A tryptophan in one of the target's loops, flanked by a histidine and a glycine, marked a site built largely from loops and short helical stretches. The target was a phage protein from Bacillus, possibly a single domain of it, and the binder was a helical minibinder of 82 residues. Nothing was measured experimentally: all structures and effects on binding were computational predictions.

Target sequence: MDKQKRIEIVNSLIKYFADHEREFFRYKDSIAHFKHDGRNLWYVDHGTNVPMRMTRSSYMNKKQEHNFTGGGTMWGLIRDFTDFIFGNDNSNGKNGYGGLYCTHWGWSEEGMEKMREYAKEIGYLKA

Starting binder: MGVVKKLKSFDDLKEYLEELDKEYFKLASEVEEELKSKGFSKKEVNAVLGALIDFYMKIVAEIKIAFVEKMKKEAASGGSSQ

In silico complex, binder last:
């Protein structure tokens, strides 16, 4: 699976969050997304539309990755998405509070199950 | 927002939001424990937590937007000084 396909998968999952039950990753008409400009991976924040350069976690100064957070509650998810895009098949929740299954998101059990099945369908999670 | 006027850098914003998140998640955990201790169902607890996080995330977004607008205005007006 190439990097552009992984970006498409992650952006679909972000849009799913933005469209279902919670206004995560959305402020009015502004939806967060990843994009690649040929050299760098950028995370474009919801609301501000400010791009933040994302790097591989194993070699990069974490301070750079925290220069502009989506609020600490979303950082772990953003980091998990970045790791997936760089080809690390990590489970969610590895990077702090940001896992798909974190109870602090307040998902209904039904909503969480639907989100998990969607993530499997699009290839973010293994079946 | 009075706090946004005091923030001078993205590092200041990051520190502020990280502390705010700690306070929020402490509150959210206390609310969850209180509702469970009073016998509310998992569905009811999740509905309350969902409303709390939705509100919190909107406030965080507005803080970030206000900060970015402040930085843009300072950059536009500060062309003659640093």
């Amino acid at each position: 699976m190439d990097k552009q396909k992984r970006i498409e998968i992650v952006n679909s999952l972000i849009k799913y969050f933005a469209d279902h039950e919670r206004e995560f990753f959305r402020y009015k008409d502004s939806i967060a997304h990843f994009k690649h400009d040929g050299r760098n991976l950028w995370y474009v924040d919801h609301g501000t539309n400010v791009p933040m350069r994302m790097t591989r976690s194993s070699y990069m100064n974490k301070k750079q990755e925290h220069n502009f957070t989506g609020g600490g509650t979303m950082w772990g998810l953003i980091r998990d998405f970045t790791d997936f895009i760089f080809g690390n098949d990590n489970s969610n929740g590895k990077n702090g509070y940001g896992g798909l299954y974190c109870t602090h998101w307040g998902w209904s059990e039904e909503g969480m199950e639907k989100m998990r099945e969607y993530a499997k369908e699009i290839g973010y999670l293994k079946a | 927002m009075g706090v946004v006027k005091k923030l001078k850098s993205f590092d200041d914003l990051k520190e502020y939001l990280e502390e705010l998140d700690k306070e929020y998640f402490k509150l959210a955990s206390e609310v969850e424990e209180e509702l469970k201790s009073k016998g509310f169902s998992k569905k009811e607890v999740n509905a309350v937590l969902g409303a709390l996080i939705d509100f919190y995330m909107k406030i965080v977004a507005e803080i970030k937007i206000a900060f970015v607008e402040k930085m843009k205005k300072e950059a536009a007006s500060g062309g003659s000084s640093q």

The binder presented its second and third helices to the target. Each candidate was made from the current lead, initially the starting design, and compared with it. Substitutions always refer to the binder.

The first candidate, D11N, neutralized a second-helix aspartate that had no steady contact with the target. Following this substitution, the complex was predicted to be less stable. No reliable binding arrangement emerged, and the contacts offered no explanation.

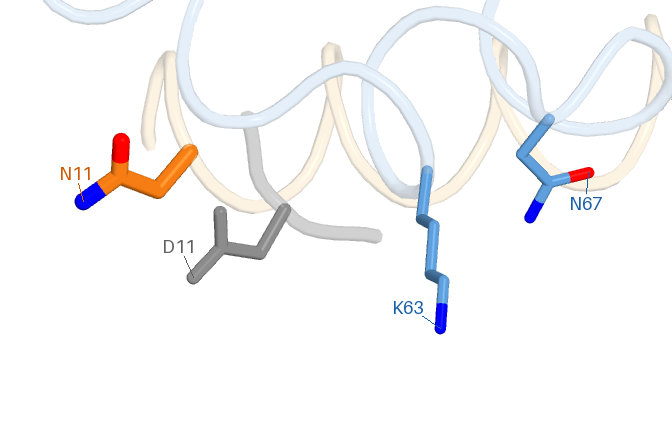
D11N near target K63 and N67, with the old side chain gray, the new one orange and target residues blue. The close-ups each come from a single predicted structure, whose polar contacts are dashed; the text follows the consensus of the predictions, so the two can differ.

I53W and K58I were then combined on the third helix, where I53 lay against target F24 and W105, and K58 formed a salt bridge with target E23. The predicted affinity declined. The variant could not be placed with confidence; losing the charge pair might have mattered, but the two effects were not separated.

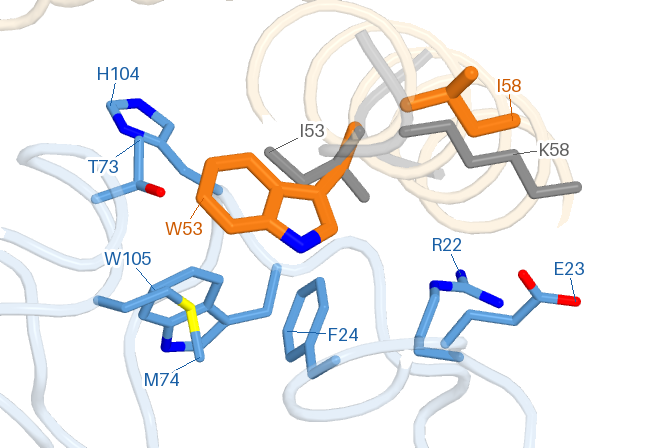
I53W and K58I, laid onto the earlier pose, near target E23, F24 and W105.

N46W replaced a third-helix asparagine that hydrogen-bonded to the backbone of target W107. The modelled hold on the target was essentially unchanged. The tryptophan rested against target T103, W107, S108, E109 and M112, so broader packing probably just offset the lost bond. The starting design remained the current lead.

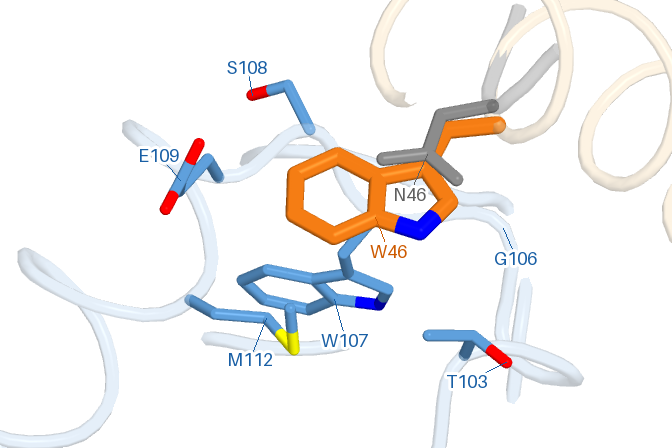
N46W among target T103, W107, S108, E109 and M112.

The next candidate joined F10W, K14N and D21Y on the second helix with I53W on the third. F10 had no steady partner, K14 grazed target H66, D21 hydrogen-bonded to the backbone of target G72 and T73, and I53 contacted target F24 and W105. This binder was predicted to be stronger and became the current lead. W10 now met target N67, N14 met target H66, and Y21 lay on target G71 and Y97, while W53 spanned target R22, F24, M74 and W105. Binder Y56, E62 and K64 also gained hydrogen bonds, to target G70, Y27 and F68 respectively. The larger aromatic surfaces plausibly helped, though no single substitution could be credited. Tryptophan was evidently acceptable at position 53, at least in this company.

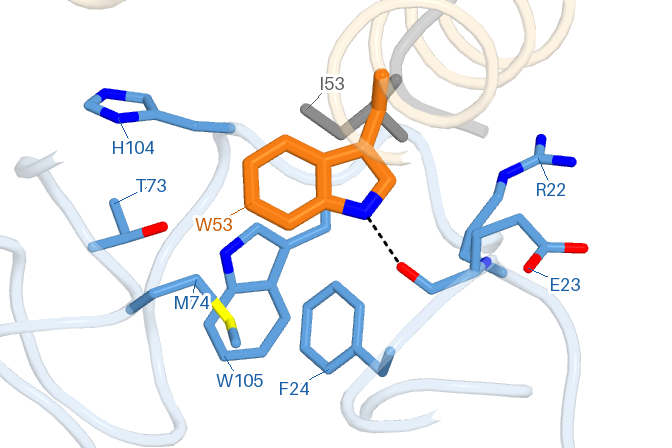
I53W beside target R22, F24, M74 and W105.

K64Y and I65V altered neighbors on the third helix. K64 formed a salt bridge with target D45 and both packed against target F68 and hydrogen-bonded to its backbone; I65 sat against target Y27, G47 and T48. The computed complex was far less stable. No dependable pose remained, perhaps because tyrosine lacked the charge, valine filled less space, or both.

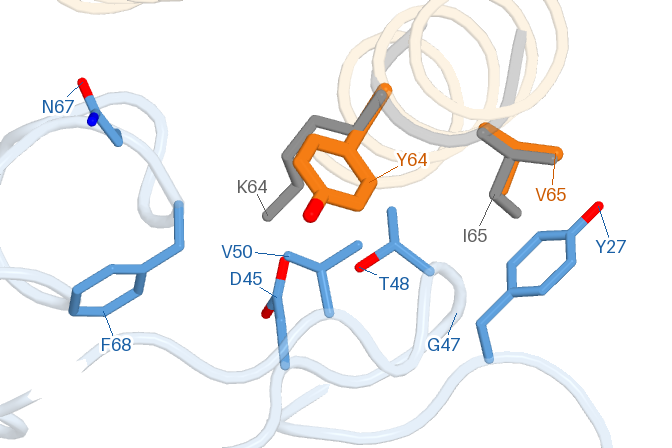
K64Y and I65V, laid onto the earlier pose, near target Y27, D45, T48 and F68.

W10L, L17D, E18H and M57T came together. W10 touched target N67, L17 had no steady partner, E18 brushed target H66, G71 and G72, and M57 packed against target M74. Predicted affinity fell sharply. The binding arrangement became uncertain; smaller side chains at 10 and 57, or a charge replacing leucine, could each have contributed.

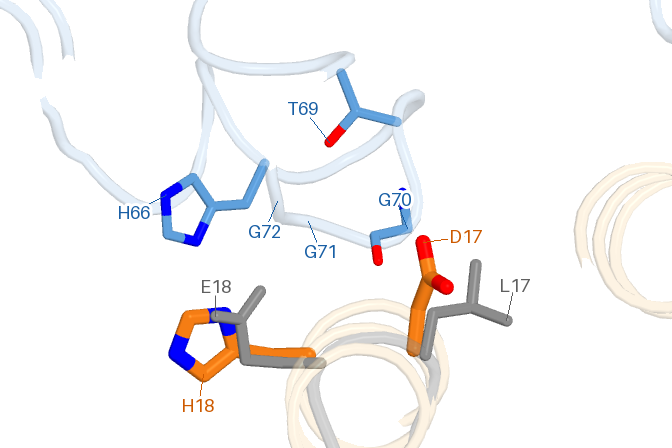
E18H and L17D, laid onto the earlier pose, near target H66, G71 and G72.

I65M alone exchanged the isoleucine lying against target Y27, G47 and T48. The modelled hold loosened greatly, and no trustworthy pose was found. Since methionine is also hydrophobic, the site appeared to depend on isoleucine's compact, branched shape.

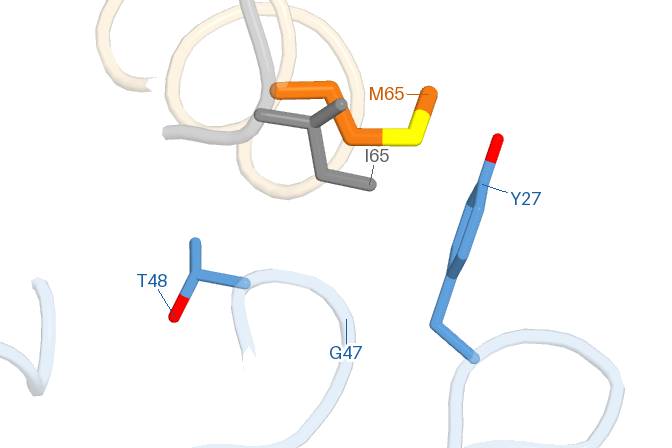
I65M, laid onto the earlier pose, near target Y27, G47 and T48.

G50Q added a side chain where the third helix lightly touched target R22, W105 and G106. This variant was expected to be a much weaker binder, and it could not be docked convincingly. Glycine probably permitted a close approach that left no room for glutamine.

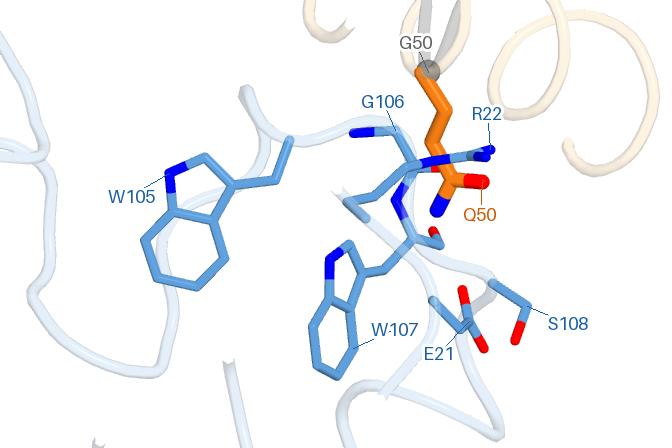
G50Q, laid onto the earlier pose, near target R22, W105 and G106.

Another candidate combined D11W, G50D, E62F and I65L. D11 skimmed target K63, G50 approached target R22, W105 and G106, E62 hydrogen-bonded to target Y27, and I65 occupied the neighboring patch. The complex was predicted to be far less stable. Its geometry was unresolved, and although single changes at 11, 50 and 65 had already fared poorly, the cause could not be assigned.

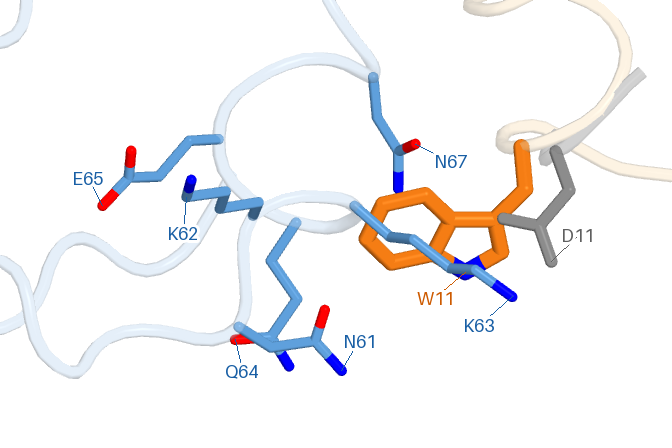
D11W, laid onto the earlier pose, near target K63, Q64 and N67.

N14S and K58Y replaced an asparagine resting on target H66 and a lysine that by then had no steady partner. Computed affinity declined steeply, with no clear placement. Serine might have been too short to maintain the contact, but the tyrosine could equally have been responsible.

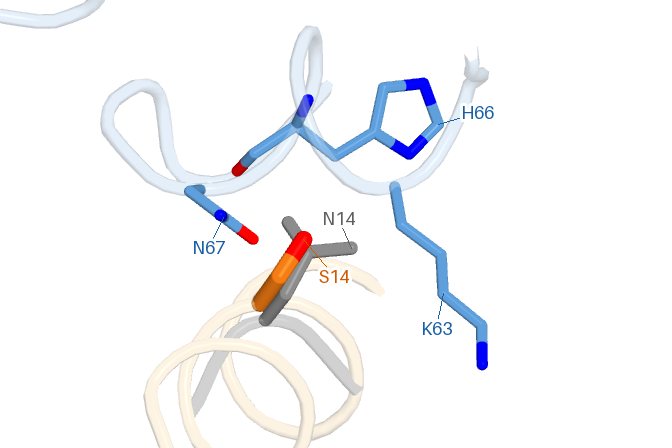
N14S, laid onto the earlier pose, near target K63, H66 and N67.

Y21D restored the original aspartate in place of the ring lying on target G71 and Y97, and was paired with I65M at the patch around target Y27. The predicted hold loosened markedly. No reliable pose survived, but because I65M alone had done the same, little was learned about position 21.

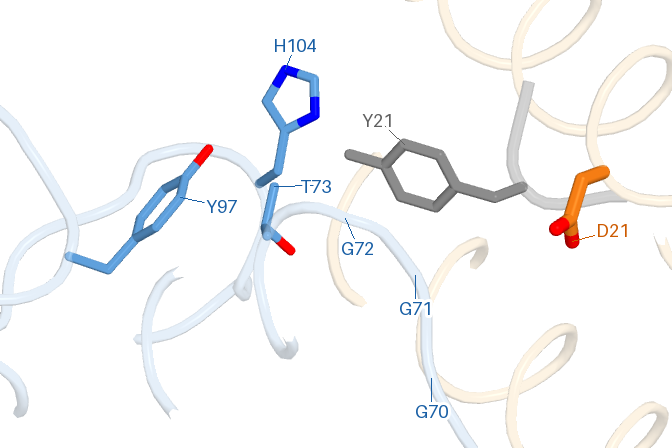
Y21D near target G71, G72, T73 and Y97.

K64I replaced the lysine that engaged target D45 and F68. The variant was predicted to bind far more weakly, and its position on the target was uncertain. Isoleucine, like tyrosine before it, could not form the salt bridge, which suggested a need for lysine's reach and positive charge.

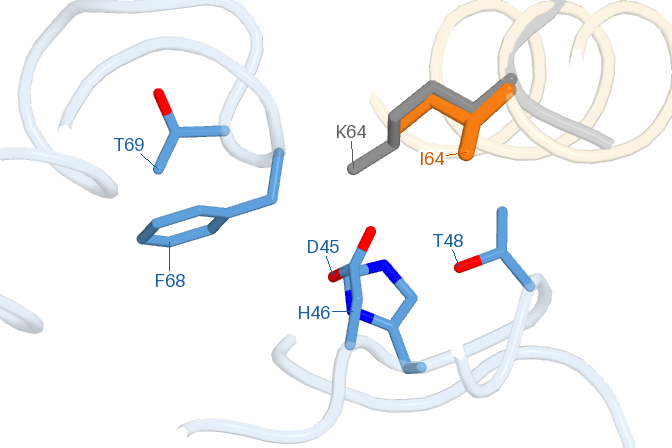
K64I, laid onto the earlier pose, near target D45, T48 and F68.

D11E, Y21R, F25L and E62D were introduced together. D11 lay at the edge of target K63, Y21 covered target G71 and Y97, F25 touched target H104, and E62 bonded to target Y27. The modelled complex was much less stable and lacked a credible pose. Removing two aromatic rings and shortening a hydrogen-bond partner were both plausible causes.

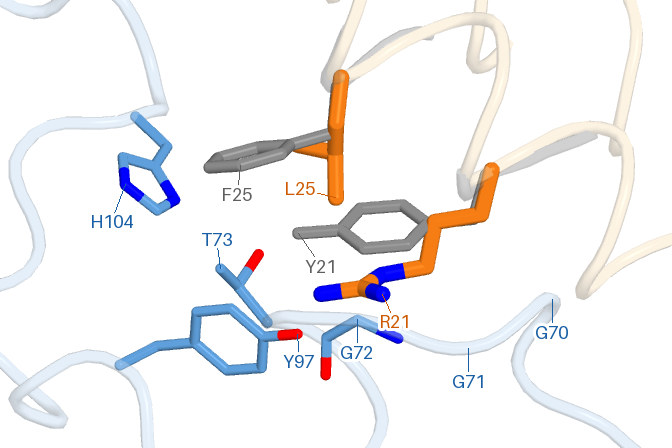
Y21R and F25L, laid onto the earlier pose, near target G71, Y97 and H104.

A61T enlarged a third-helix alanine that packed against target Y27. Predicted affinity improved greatly, and this candidate became the current lead. Threonine kept that contact while packing against and hydrogen-bonding to target H46. Elsewhere, binder N46 and M57 gained contacts with target G106 and E23, and binder Y56 lost its bond to target G70. Threonine probably suited the position because its methyl group could pack while its hydroxyl served a polar neighbor.

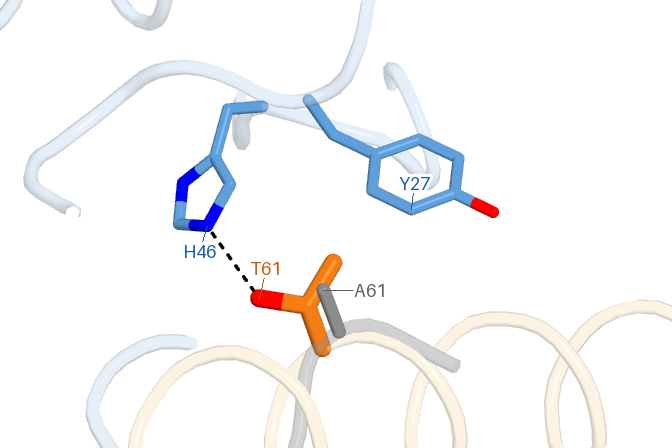
A61T beside target Y27 and H46.

L13E put a charge on the second helix, where leucine only grazed target N67. The computed hold loosened severely, leaving no dependable arrangement. So slight a contact did not explain this, although leucine might have supported the binder's own helical packing.

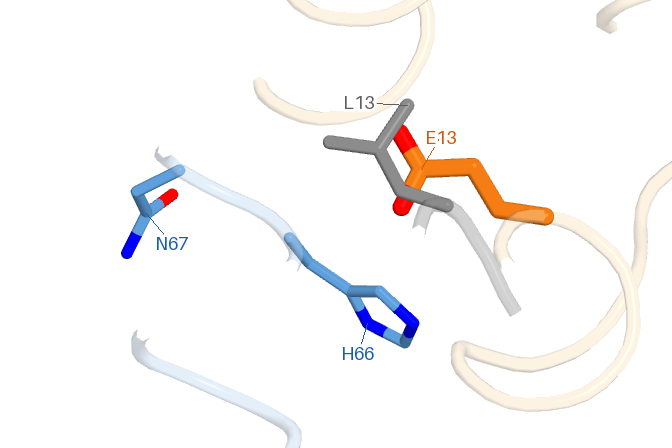
L13E, laid onto the earlier pose, near target H66 and N67.

W53F was paired with K58I. W53 packed against target F24, M74 and W105 and hydrogen-bonded to the backbone of target E23, a residue K58 also touched. This binder was expected to be far weaker, and no convincing pose was obtained. Phenylalanine lacked tryptophan's breadth and hydrogen-bond donor. However, every candidate altering K58 had fared poorly, always alongside another substitution, so either change could have been responsible.

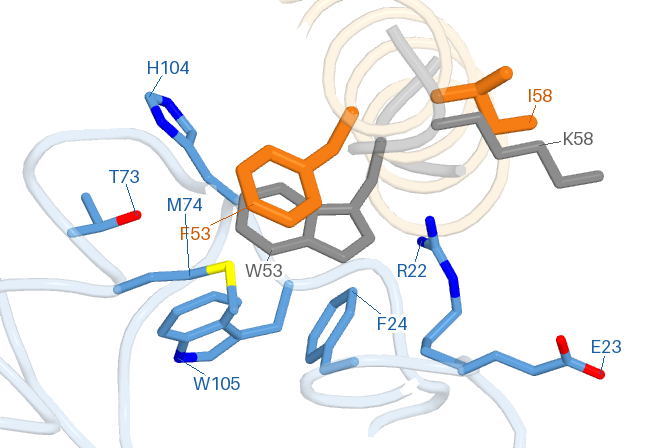
W53F and K58I near target E23, F24, M74 and W105.

M1L and E32K changed the terminal methionine, which had no steady target contact, and a second-helix glutamate that brushed target H104. The complex was predicted to be more stable, making this the current lead. Neither new residue gained a contact. Instead, binder N14 met target Q64, binder L17 met target N67, and binder E18 formed a salt bridge with target K63, while binder Y24, K42 and M57 each lost an interaction. The benefit seemed indirect and could not be traced to either substitution.

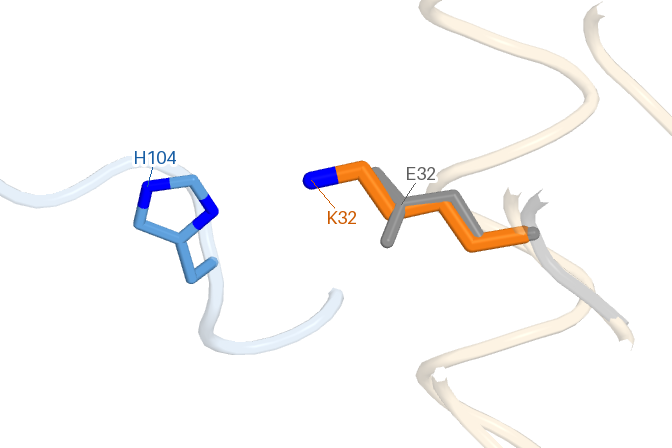
E32K near target H104, with the old binder laid onto the new pose.

V68L lengthened a third-helix valine seated against target T48 and V50. Predicted affinity dropped sharply, and the variant could not be positioned reliably. The extra carbon and different branching probably crowded a close fit.

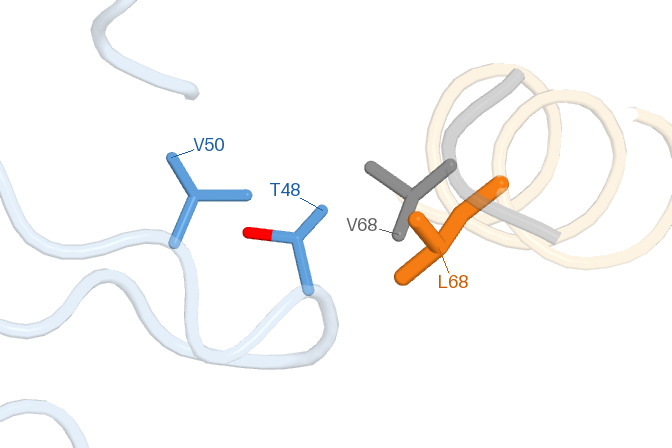
V68L, laid onto the earlier pose, near target T48 and V50.

L17I and D54E were both conservative: L17 rested on target N67, and D54 formed a salt bridge with target R22. The modelled hold loosened greatly. Yet I17 kept its contact, and E54 retained the salt bridge while adding packing on target R22 and a hydrogen bond to the backbone of target E23. Binder N14 lost its hydrogen bond to target N67, but this hardly explained so large a decline.

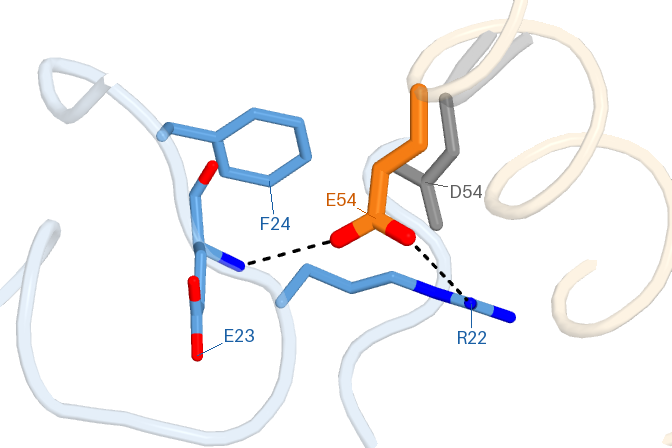
D54E beside target R22, E23 and F24.

The best design overall therefore carried M1L, F10W, K14N, D21Y, E32K, I53W and A61T. It was predicted to bind far better than the starting design, with a confidently modelled interface.

Final binder: LGVVKKLKSWDDLNEYLEELYKEYFKLASEVKEELKSKGFSKKEVNAVLGALWDFYMKIVTEIKIAFVEKMKKEAASGGSSQ

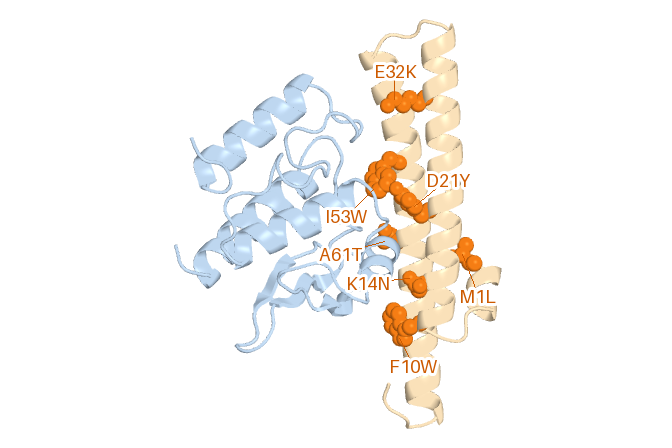
The final complex, with the target pale blue, the binder pale orange and side chains differing from the start as orange spheres.

The predictions favored a closely fitted third helix. The clearest preferences, each supported by a single substitution, were threonine at 61 for target Y27 and H46, lysine at 64 for target D45 and F68, isoleucine at 65 for target Y27, G47 and T48, valine at 68 for target T48 and V50, and glycine at 50 beside target R22. Less directly supported were tryptophan at 53 against target F24 and M74, aspartate at 54 opposite target R22, and glutamate at 62 bonded to target Y27. On the second helix, the favored combination placed aromatic rings at 10 and 21, against target V50 and target H66 and G71 respectively, with polar N14 and E18 engaging target N67 and K63. Position 46 accepted either asparagine or tryptophan. The predictions argued against adding bulk at 50 or 68, reshaping 65, removing the charge at 64, or assuming that residues with little target contact, such as binder D11 and L13, were free to change.